Engineer: The target is a ChsH2 C-terminal OB-fold domain-containing protein from Pseudomonadota.

Target sequence: MSQGPEAQFHEYLQEGRFMIQRSKTDGRYVFYPRMVNPHTNEDDLEWVEASGEAIVYATTTTSRRPEQGGNYNVALVDLAEGPRMMARVVDVDPDDVAIGMKLKARIGDINGKPVVLFAPKEGA

Starting nanobody, numbered sequentially along the chain: QLQLVESGGGLVQAGGSMRLSCAASGTDSSYPMGWHRQAPGKQRELVAKIFLHFTSYDDSVKGRFTISRDNTKNTVYLQMNSLKVEDTAVYYCAAREYFTTGGYYWGQGTQVTVSS

The predicted pose of the binder on its target:
């Protein structure tokens, strides 16, 4: 059975691939996965692997009890390719995540689901 | 850099079992990993792959082979049951590094020979 773009994105994640979409018409990148390009209103999107590079645009710490795993970060990050996405920044104290911090992606497991996570880039 | 070392190969009778191990060392244990095999005169083919808790298998080995991972040892296993002469091959461990085009790290391979 053919699957929609959201399901396809998650299938890529299960293979360890962080894939985003790019317009064949104007080369602009799109995230979240879509059938129709929001910029051209055309079915002109192709899958490409993201660079994994990003920068923190906005950040917050979500409070959580220690027995449930403690506080964690939720951020908006700007991908080097252009799109903005919500993501968890890891490998750093949630309170130390700062706007402008340079990040590198990886794929992790949260509650049995593959998710894109971002960590501080070495030398950032 | 990521390095892969296979072990566990050898000679086994048809219908028997064998367990291959692939120890990974290097910077990151989260890479997609898998087993490939190459029989004499044939192209290398994917046998099984694992990433996080997700697994998949070539149809020729489904129900007979099981891939698993021990996160504490950074080791991937291939349990091979009900072995057939057709399973004779050099088995290679492979890992795919994120964000690299077509890039795989390969082990040196371990020979599995199934005799009738």
């Amino acid at each position: 059975m053919s699957q929609g773009p959201e399901a396809q994105f998650h299938e890529y994640l299960q293979e360890g691939r962080f894939m985003i979409q790019r317009s064949k018409t104007d080369g602009r990148y799109v995230f979240y996965p879509r059938m129709v390009n929001p910029h051209t209103n055309e079915d002109d999107l192709e899958w490409v692997e993201a660079s994994g590079e990003a920068i923190v645009y906005a950040t917050t710490t979500t409070s959580r009890r220690p027995e449930q795993g403690g506080n964690y970060n939720v951020a908006l990050v700007d991908l080097a390719e252009g799109p903005r996405m919500m993501a968890r920044v890891v490998d750093v104290d949630p309170d130390d995540v700062a706007i402008g911090m340079k990040l590198k992606a990886r794929i992790g497991d949260i509650n049995g689901k593959p998710v894109v996570l971002f960590a501080p880039k070495e030398g950032a | 850099q990521l390095q892969l070392v296979e072990s566990g190969g050898g000679l086994v009778q048809a219908g028997g079992s064998m367990r291959l191990s692939c120890a990974a060392s290097g910077t990151d244990s989260s890479y997609p990993m898998g087993w490939h095999r190459q029989a004499p005169g044939k192209q290398r083919e994917l046998v099984a792959k694992i990433f996080l808790h997700f697994t998949s298998y070539d149809d020729s080995v489904k129900g007979r082979f099981t891939i698993s991972r021990d996160n504490t040892k950074n080791t991937v296993y291939l349990q091979m049951n009900s072995l057939k002469v057709e399973d004779t091959a050099v088995y290679y461990c492979a890992a795919r590094e994120y964000f690299t085009t077509g890039g795989y790290y390969w082990g040196q391979g371990t020979q599995v020979t199934v005799s009738s």

Analyst: Every structure and effect described here comes from computational prediction rather than measurement.

Engineer: What happens with binder edits Phe51 to Trp in CDR2 and Tyr98 to Val in CDR3?

Analyst: Predicted affinity decreases. Phe51 rests against target Gln14, Glu15, Gly16 and Ile107, while Tyr98 hydrogen-bonds to that isoleucine's backbone. The variant has no reliable placement, so crowding by tryptophan and a lost bond with valine are only possibilities.

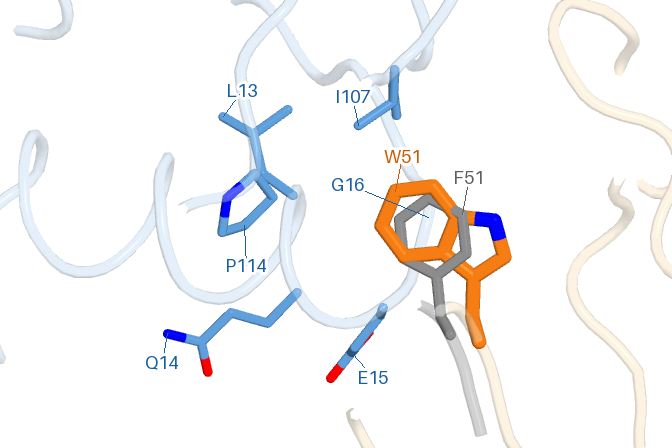
Phe51 to Trp (old side chain gray, new orange) is shown with target Gln14, Glu15 and Ile107 in blue. The close-ups each come from a single predicted structure, whose polar contacts are dashed; the text goes by what most predictions agree on, which may be fewer bonds.

Engineer: And His53 to Arg in CDR2 with Phe99 to Leu in CDR3?

Analyst: The pair is predicted to be tolerated, but is not kept. Arg53 trades histidine's hydrogen bonds to target Asp109 and Gly112 for a salt bridge with Asp109. Leu99 covers less surface but retains target Phe18 and Ala105, suggesting that a ring is unnecessary there.

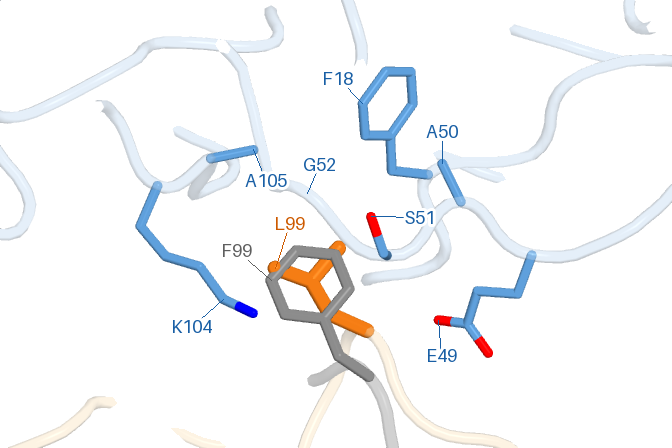
Phe99 to Leu is shown with target Phe18, Glu49 and Ala105.

Engineer: What about Phe51 to Tyr with Phe99 to Ser?

Analyst: This is expected to hurt, and the binding geometry becomes uncertain. Serine may be too small and polar for target Phe18 and Ala105, or tyrosine's hydroxyl may fit poorly near target Ile107.

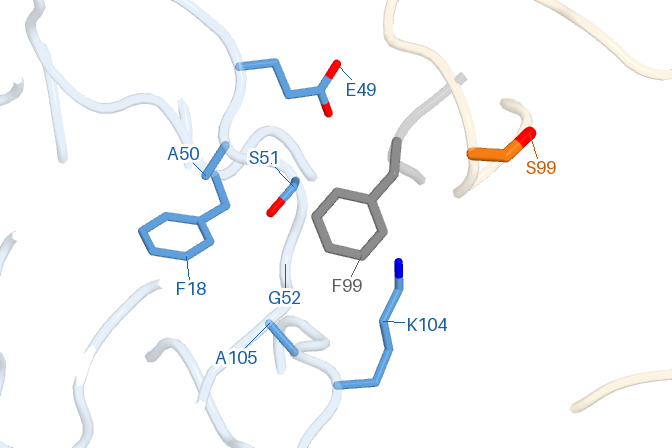
Phe99 to Ser is overlaid on the parent pose beside target Phe18 and Ala105.

Engineer: Tyr98 to Gln with Phe99 to Leu?

Analyst: The modelled interface improves, making this the parent sequence. Gln98 keeps the hydrogen bond to target Ile107's backbone with less bulk, and Leu99 meets target Phe18, Lys104 and Ala105. Binder Arg96 exchanges its salt bridge with target Glu49 for a bond to target Glu15's backbone. Leu99 brought no gain alongside Arg53, which hints at glutamine without isolating it.

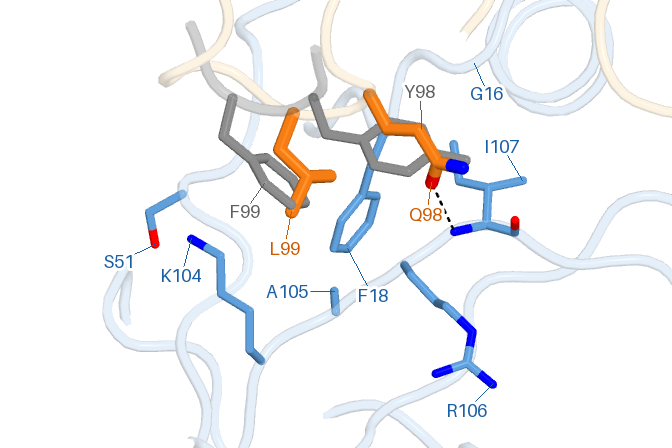
Tyr98 to Gln and Phe99 to Leu appear with target Phe18, Ala105 and Ile107.

Engineer: How about Phe54 to Ile in CDR2 and Thr100 to Ile in CDR3?

Analyst: They are predicted to destabilize the complex, leaving its arrangement unclear. Phe54 lies against target Gln14 and Pro114, and Thr100 against target Glu49. Isoleucine might replace the flat ring poorly, or be a poor neighbour for the acid.

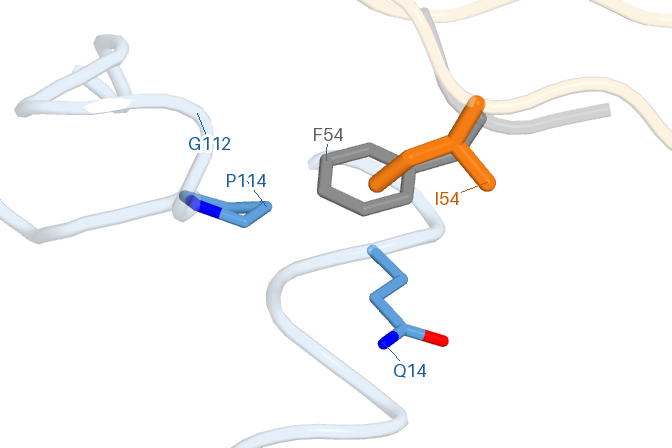
Phe54 to Ile is shown with target Gln14, Gly112 and Pro114.

Engineer: Arg96 to Leu with Thr100 to Glu, both in CDR3?

Analyst: Predicted affinity decreases sharply, and no dependable pose emerges. Leucine's side chain cannot hydrogen-bond to target Glu15's backbone, while glutamate might repel target Glu49. This variant cannot separate those explanations.

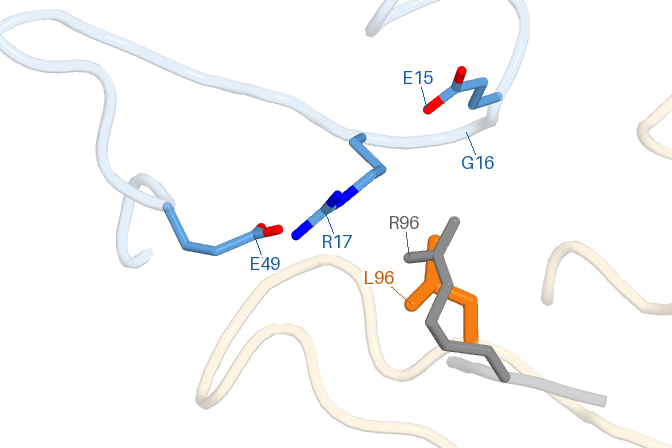
Arg96 to Leu appears with target Glu15, Arg17 and Glu49.

Engineer: His53 to Arg with Arg96 to Gly?

Analyst: That is predicted to be very damaging. The new contacts are uncertain, but Arg53 was tolerated earlier, so suspicion falls on glycine, which removes the side chain reaching target Glu15 and may loosen CDR3.

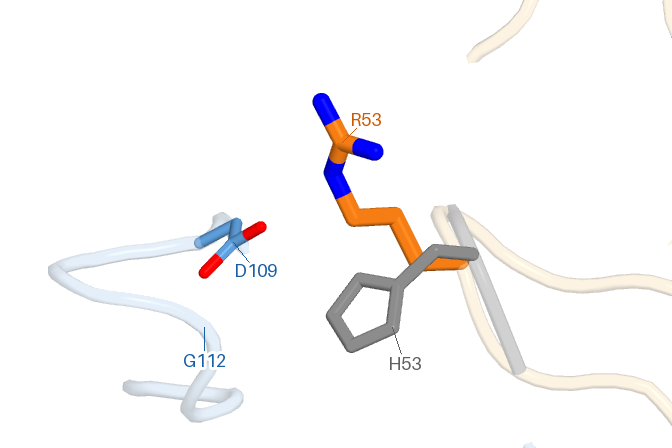
His53 to Arg is overlaid on the parent pose beside target Asp109 and Gly112.

Engineer: What about Pro32 to Val in CDR1 with Thr100 to Glu?

Analyst: This variant is predicted to be advantageous and becomes the parent sequence. Valine, like proline, only grazes target Glu15 and Gly16, and Glu100 has no stable contact. Any benefit may be indirect, since binder Lys49 gains packing against target Glu15, and binder Phe54 against target Lys113. Glu100's presence here also makes Leu96 the likelier cause of their earlier setback.

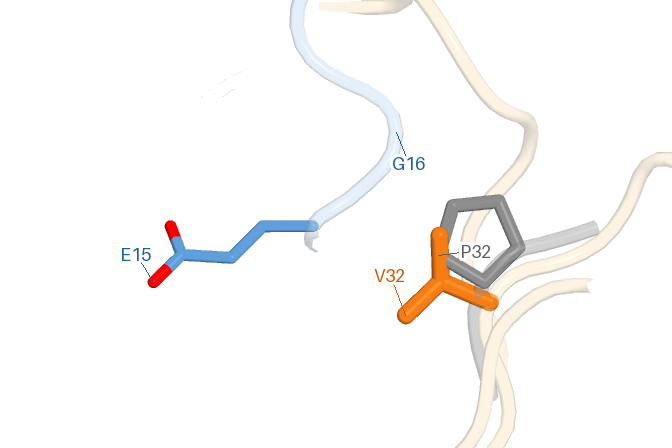
Pro32 to Val is shown with target Glu15 and Gly16.

Engineer: Phe51 to Tyr with Leu99 to Pro?

Analyst: The modelled interface deteriorates severely and has no trustworthy geometry. In the parent sequence, Leu99 makes a backbone hydrogen bond with target Gly16. Proline lacks an amide hydrogen and could disrupt it, although Tyr51 may also contribute.

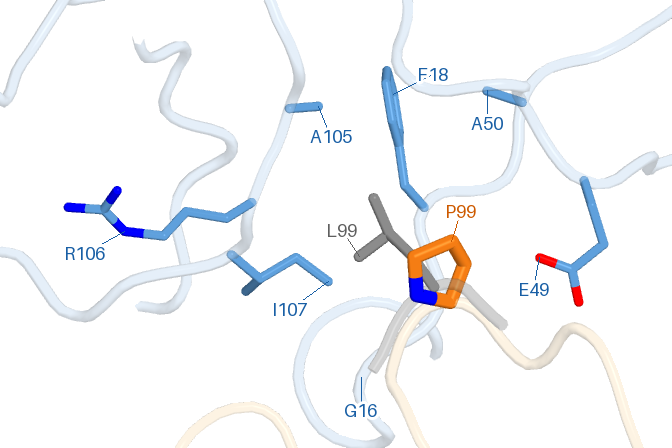
Leu99 to Pro is overlaid on the parent pose beside target Gly16, Phe18 and Ala105.

Engineer: Val32 to Lys, with Leu52 to Asn in CDR2?

Analyst: These are expected to hurt badly, and the binder cannot be placed reliably. Lysine could bring positive charge near target Arg17, while asparagine puts a polar group where leucine meets target Gly108.

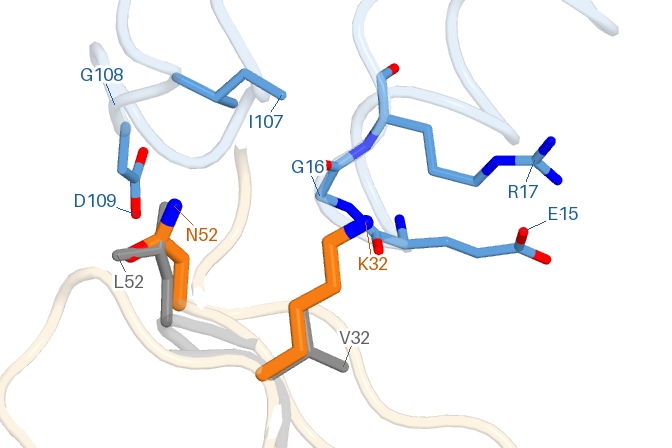
Val32 to Lys and Leu52 to Asn are overlaid on the parent pose beside target Gly16, Arg17 and Gly108.

Engineer: Lys49 to Arg in CDR2 with Arg96 to Gln?

Analyst: Predicted affinity decreases steeply. Both original residues hold target Glu15, Lys49 through a salt bridge and Arg96 through a hydrogen bond to its backbone. Changing both may release that grip, though no clear pose shows how.

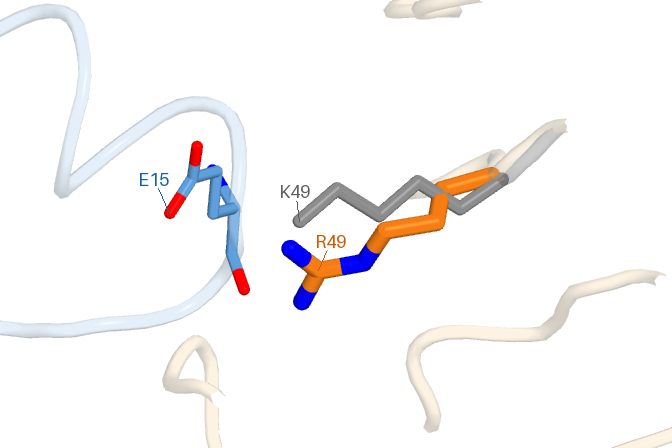
Lys49 to Arg is overlaid on the parent pose beside target Glu15.

Engineer: And Phe51 to Thr with Gln98 to Trp?

Analyst: The pair is predicted to destabilize the complex greatly, leaving its contacts unresolved. Both original residues touch target Gly16 and Ile107. Threonine may leave a gap there, and tryptophan may be too bulky to reproduce glutamine's hydrogen bond.

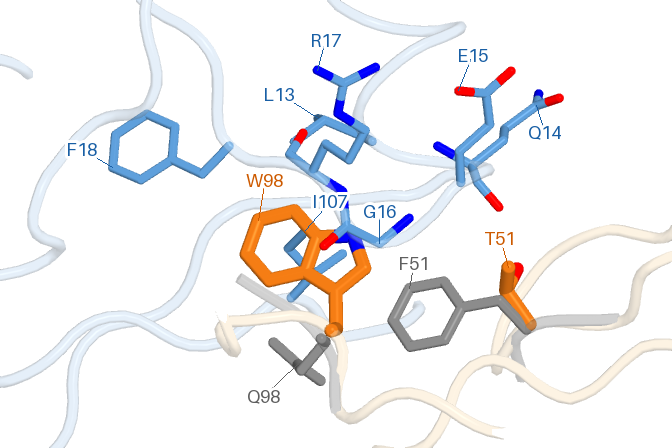
Phe51 to Thr and Gln98 to Trp are overlaid on the parent pose beside target Gly16 and Ile107.

Engineer: Lys49 to Arg with Phe54 to Val?

Analyst: Predicted affinity is about unchanged, so the parent sequence stays. Arg49 touches target Glu15 without the salt bridge, and Val54 keeps target Gln14 and Pro114 but loses Lys113. Neither that bridge nor the ring seems essential, which points toward Gln96 in the earlier Arg49 variant.

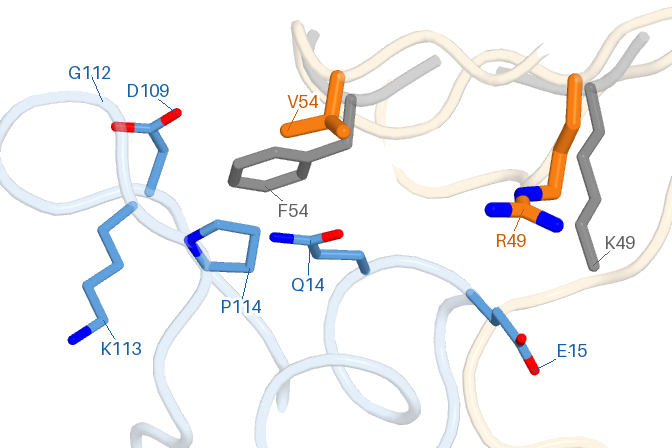
Lys49 to Arg and Phe54 to Val appear with target Gln14, Glu15 and Pro114.

Engineer: His53 to Ser, with Glu97 to Arg in CDR3?

Analyst: Together they are expected to help, and both enter the parent sequence. The smaller serine keeps the hydrogen bond to target Asp109, perhaps making room for its neighbours: Leu52 now reaches target Ile107, and Phe54 target Asp109. Position 97 has no persistent contact before or after, so its share is unexplained.

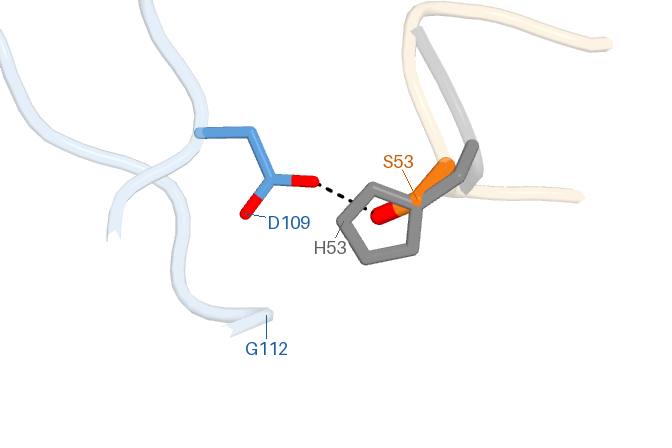
His53 to Ser is shown with target Asp109 and Gly112.

Engineer: What about Phe54 to Trp with Arg96 to Lys?

Analyst: This is predicted to be highly damaging, with no credible pose. Tryptophan may crowd the target surface around Gly112 and Pro114. Lysine keeps arginine's charge but may lack the reach or geometry to bond with target Glu15's backbone.

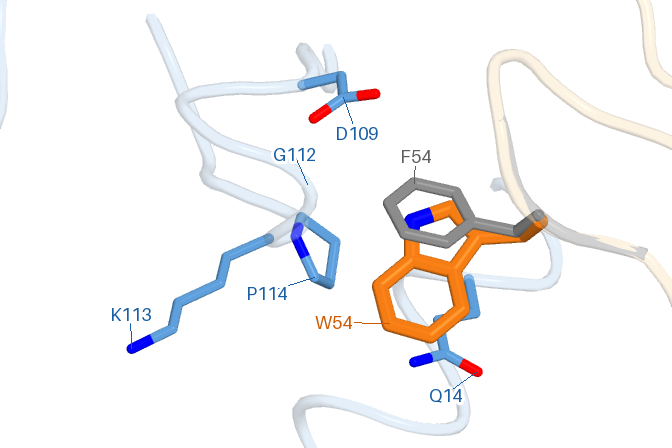
Phe54 to Trp is overlaid on the parent pose beside target Gln14, Gly112 and Pro114.

Engineer: Ser53 to Arg with Gln98 to Trp?

Analyst: The modelled interface deteriorates greatly and its arrangement is uncertain. The edits replace hydrogen-bond partners of target Asp109 and Ile107. Trp98 is the likelier problem, since Arg53 was once tolerated, albeit in a different background.

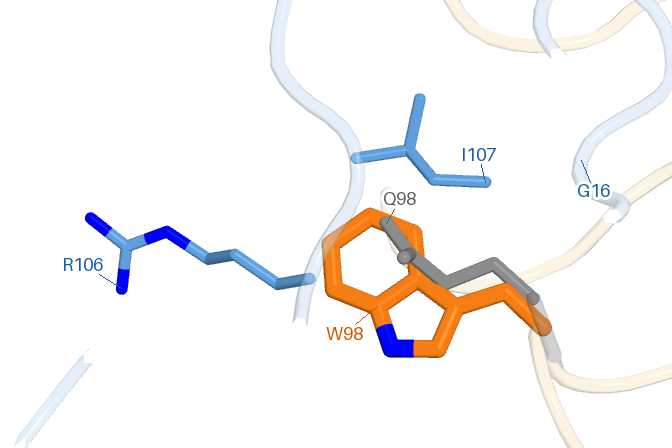
Gln98 to Trp appears with target Gly16, Arg106 and Ile107.

Engineer: Phe51 to Asn with Leu52 to Ile?

Analyst: A large decrease in affinity is predicted. Both original side chains cover target Ile107. Without a reliable structure, I can only infer that asparagine sacrifices nonpolar contact or that isoleucine's branching fits poorly against that strand.

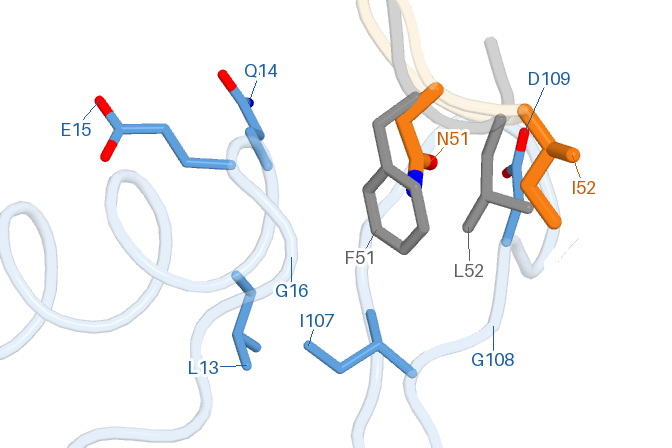
Phe51 to Asn and Leu52 to Ile are overlaid on the parent pose beside target Gly16, Ile107 and Gly108.

Engineer: Glu100 to Tyr with Tyr104 to Pro, both in CDR3?

Analyst: These are predicted to be tolerated, and the parent sequence is retained. Neither position engages the target consistently before or after, which plausibly explains the lack of change.

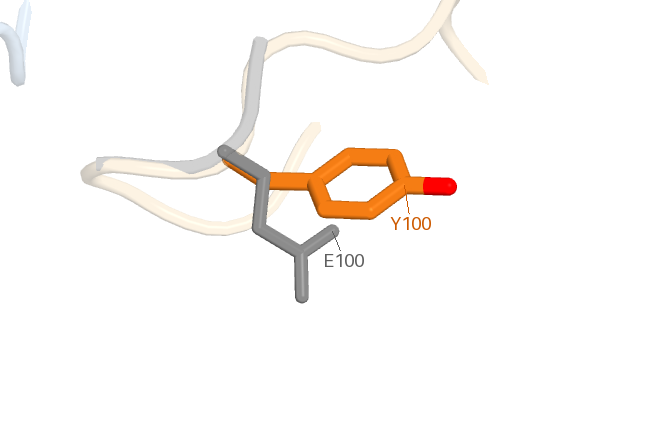
Glu100 to Tyr is shown with no target residue near enough to draw.

Engineer: Val32 to Arg with Ser53 to Lys?

Analyst: They are expected to hurt substantially. Lys53 forms a salt bridge with target Asp109, but Arg32 presses against target Gly16 and approaches the like charge of target Arg17. Binder Arg96 loses its bond to target Glu15, while binder Leu52 and Phe54 lose target Ile107 and Asp109, respectively. Repulsion and these losses probably outweigh the new bridge.

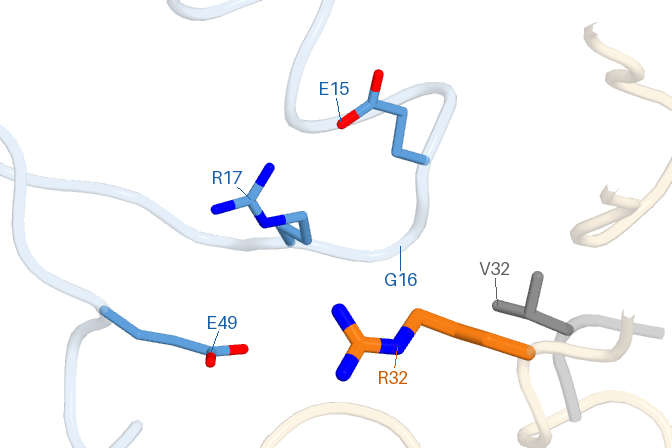
Val32 to Arg appears with target Glu15, Gly16 and Arg17.

Engineer: Which design comes out best overall?

Analyst: The one carrying Pro32 to Val, His53 to Ser, Glu97 to Arg, Tyr98 to Gln, Phe99 to Leu and Thr100 to Glu. Its modelled interface improves greatly over the start and is predicted with moderate confidence.

Final sequence: QLQLVESGGGLVQAGGSMRLSCAASGTDSSYVMGWHRQAPGKQRELVAKIFLSFTSYDDSVKGRFTISRDNTKNTVYLQMNSLKVEDTAVYYCAARRQLETGGYYWGQGTQVTVSS

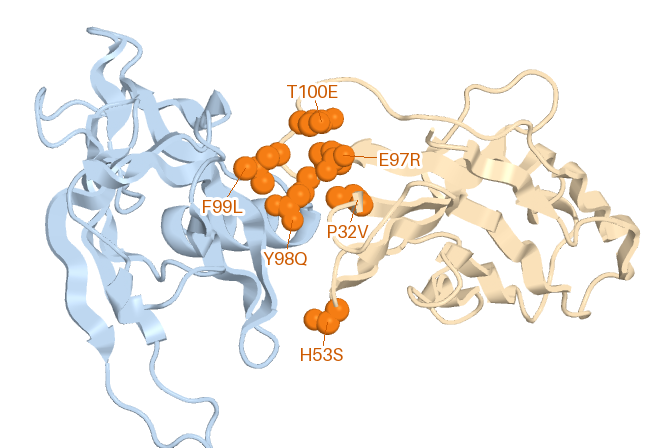
The final complex shows the target in pale blue, the binder in pale orange and the side chains that differ from the start as orange spheres.

Engineer: What does this target want from a binder?

Analyst: The predictions favor CDR2 and CDR3 covering the target from Gln14 to Phe18 and from Ala105 to Pro114. In CDR2, that means nonpolar Phe51 and Leu52 against target Ile107, a small hydrogen-bonding Ser53 for target Asp109, and Phe54 against target Pro114, where valine also appears tolerated. In CDR3, they favor Arg96 and Gln98 bonding to the target backbone at Glu15 and Ile107, with hydrophobic Leu99 over target Phe18 and Ala105.

They disfavor every tested variant that replaces binder Phe51 or Arg96, or that has positive charge at 32, tryptophan at 54 or 98, or serine or proline at 99. Because all edits come in pairs, these preferences for individual positions remain inferences.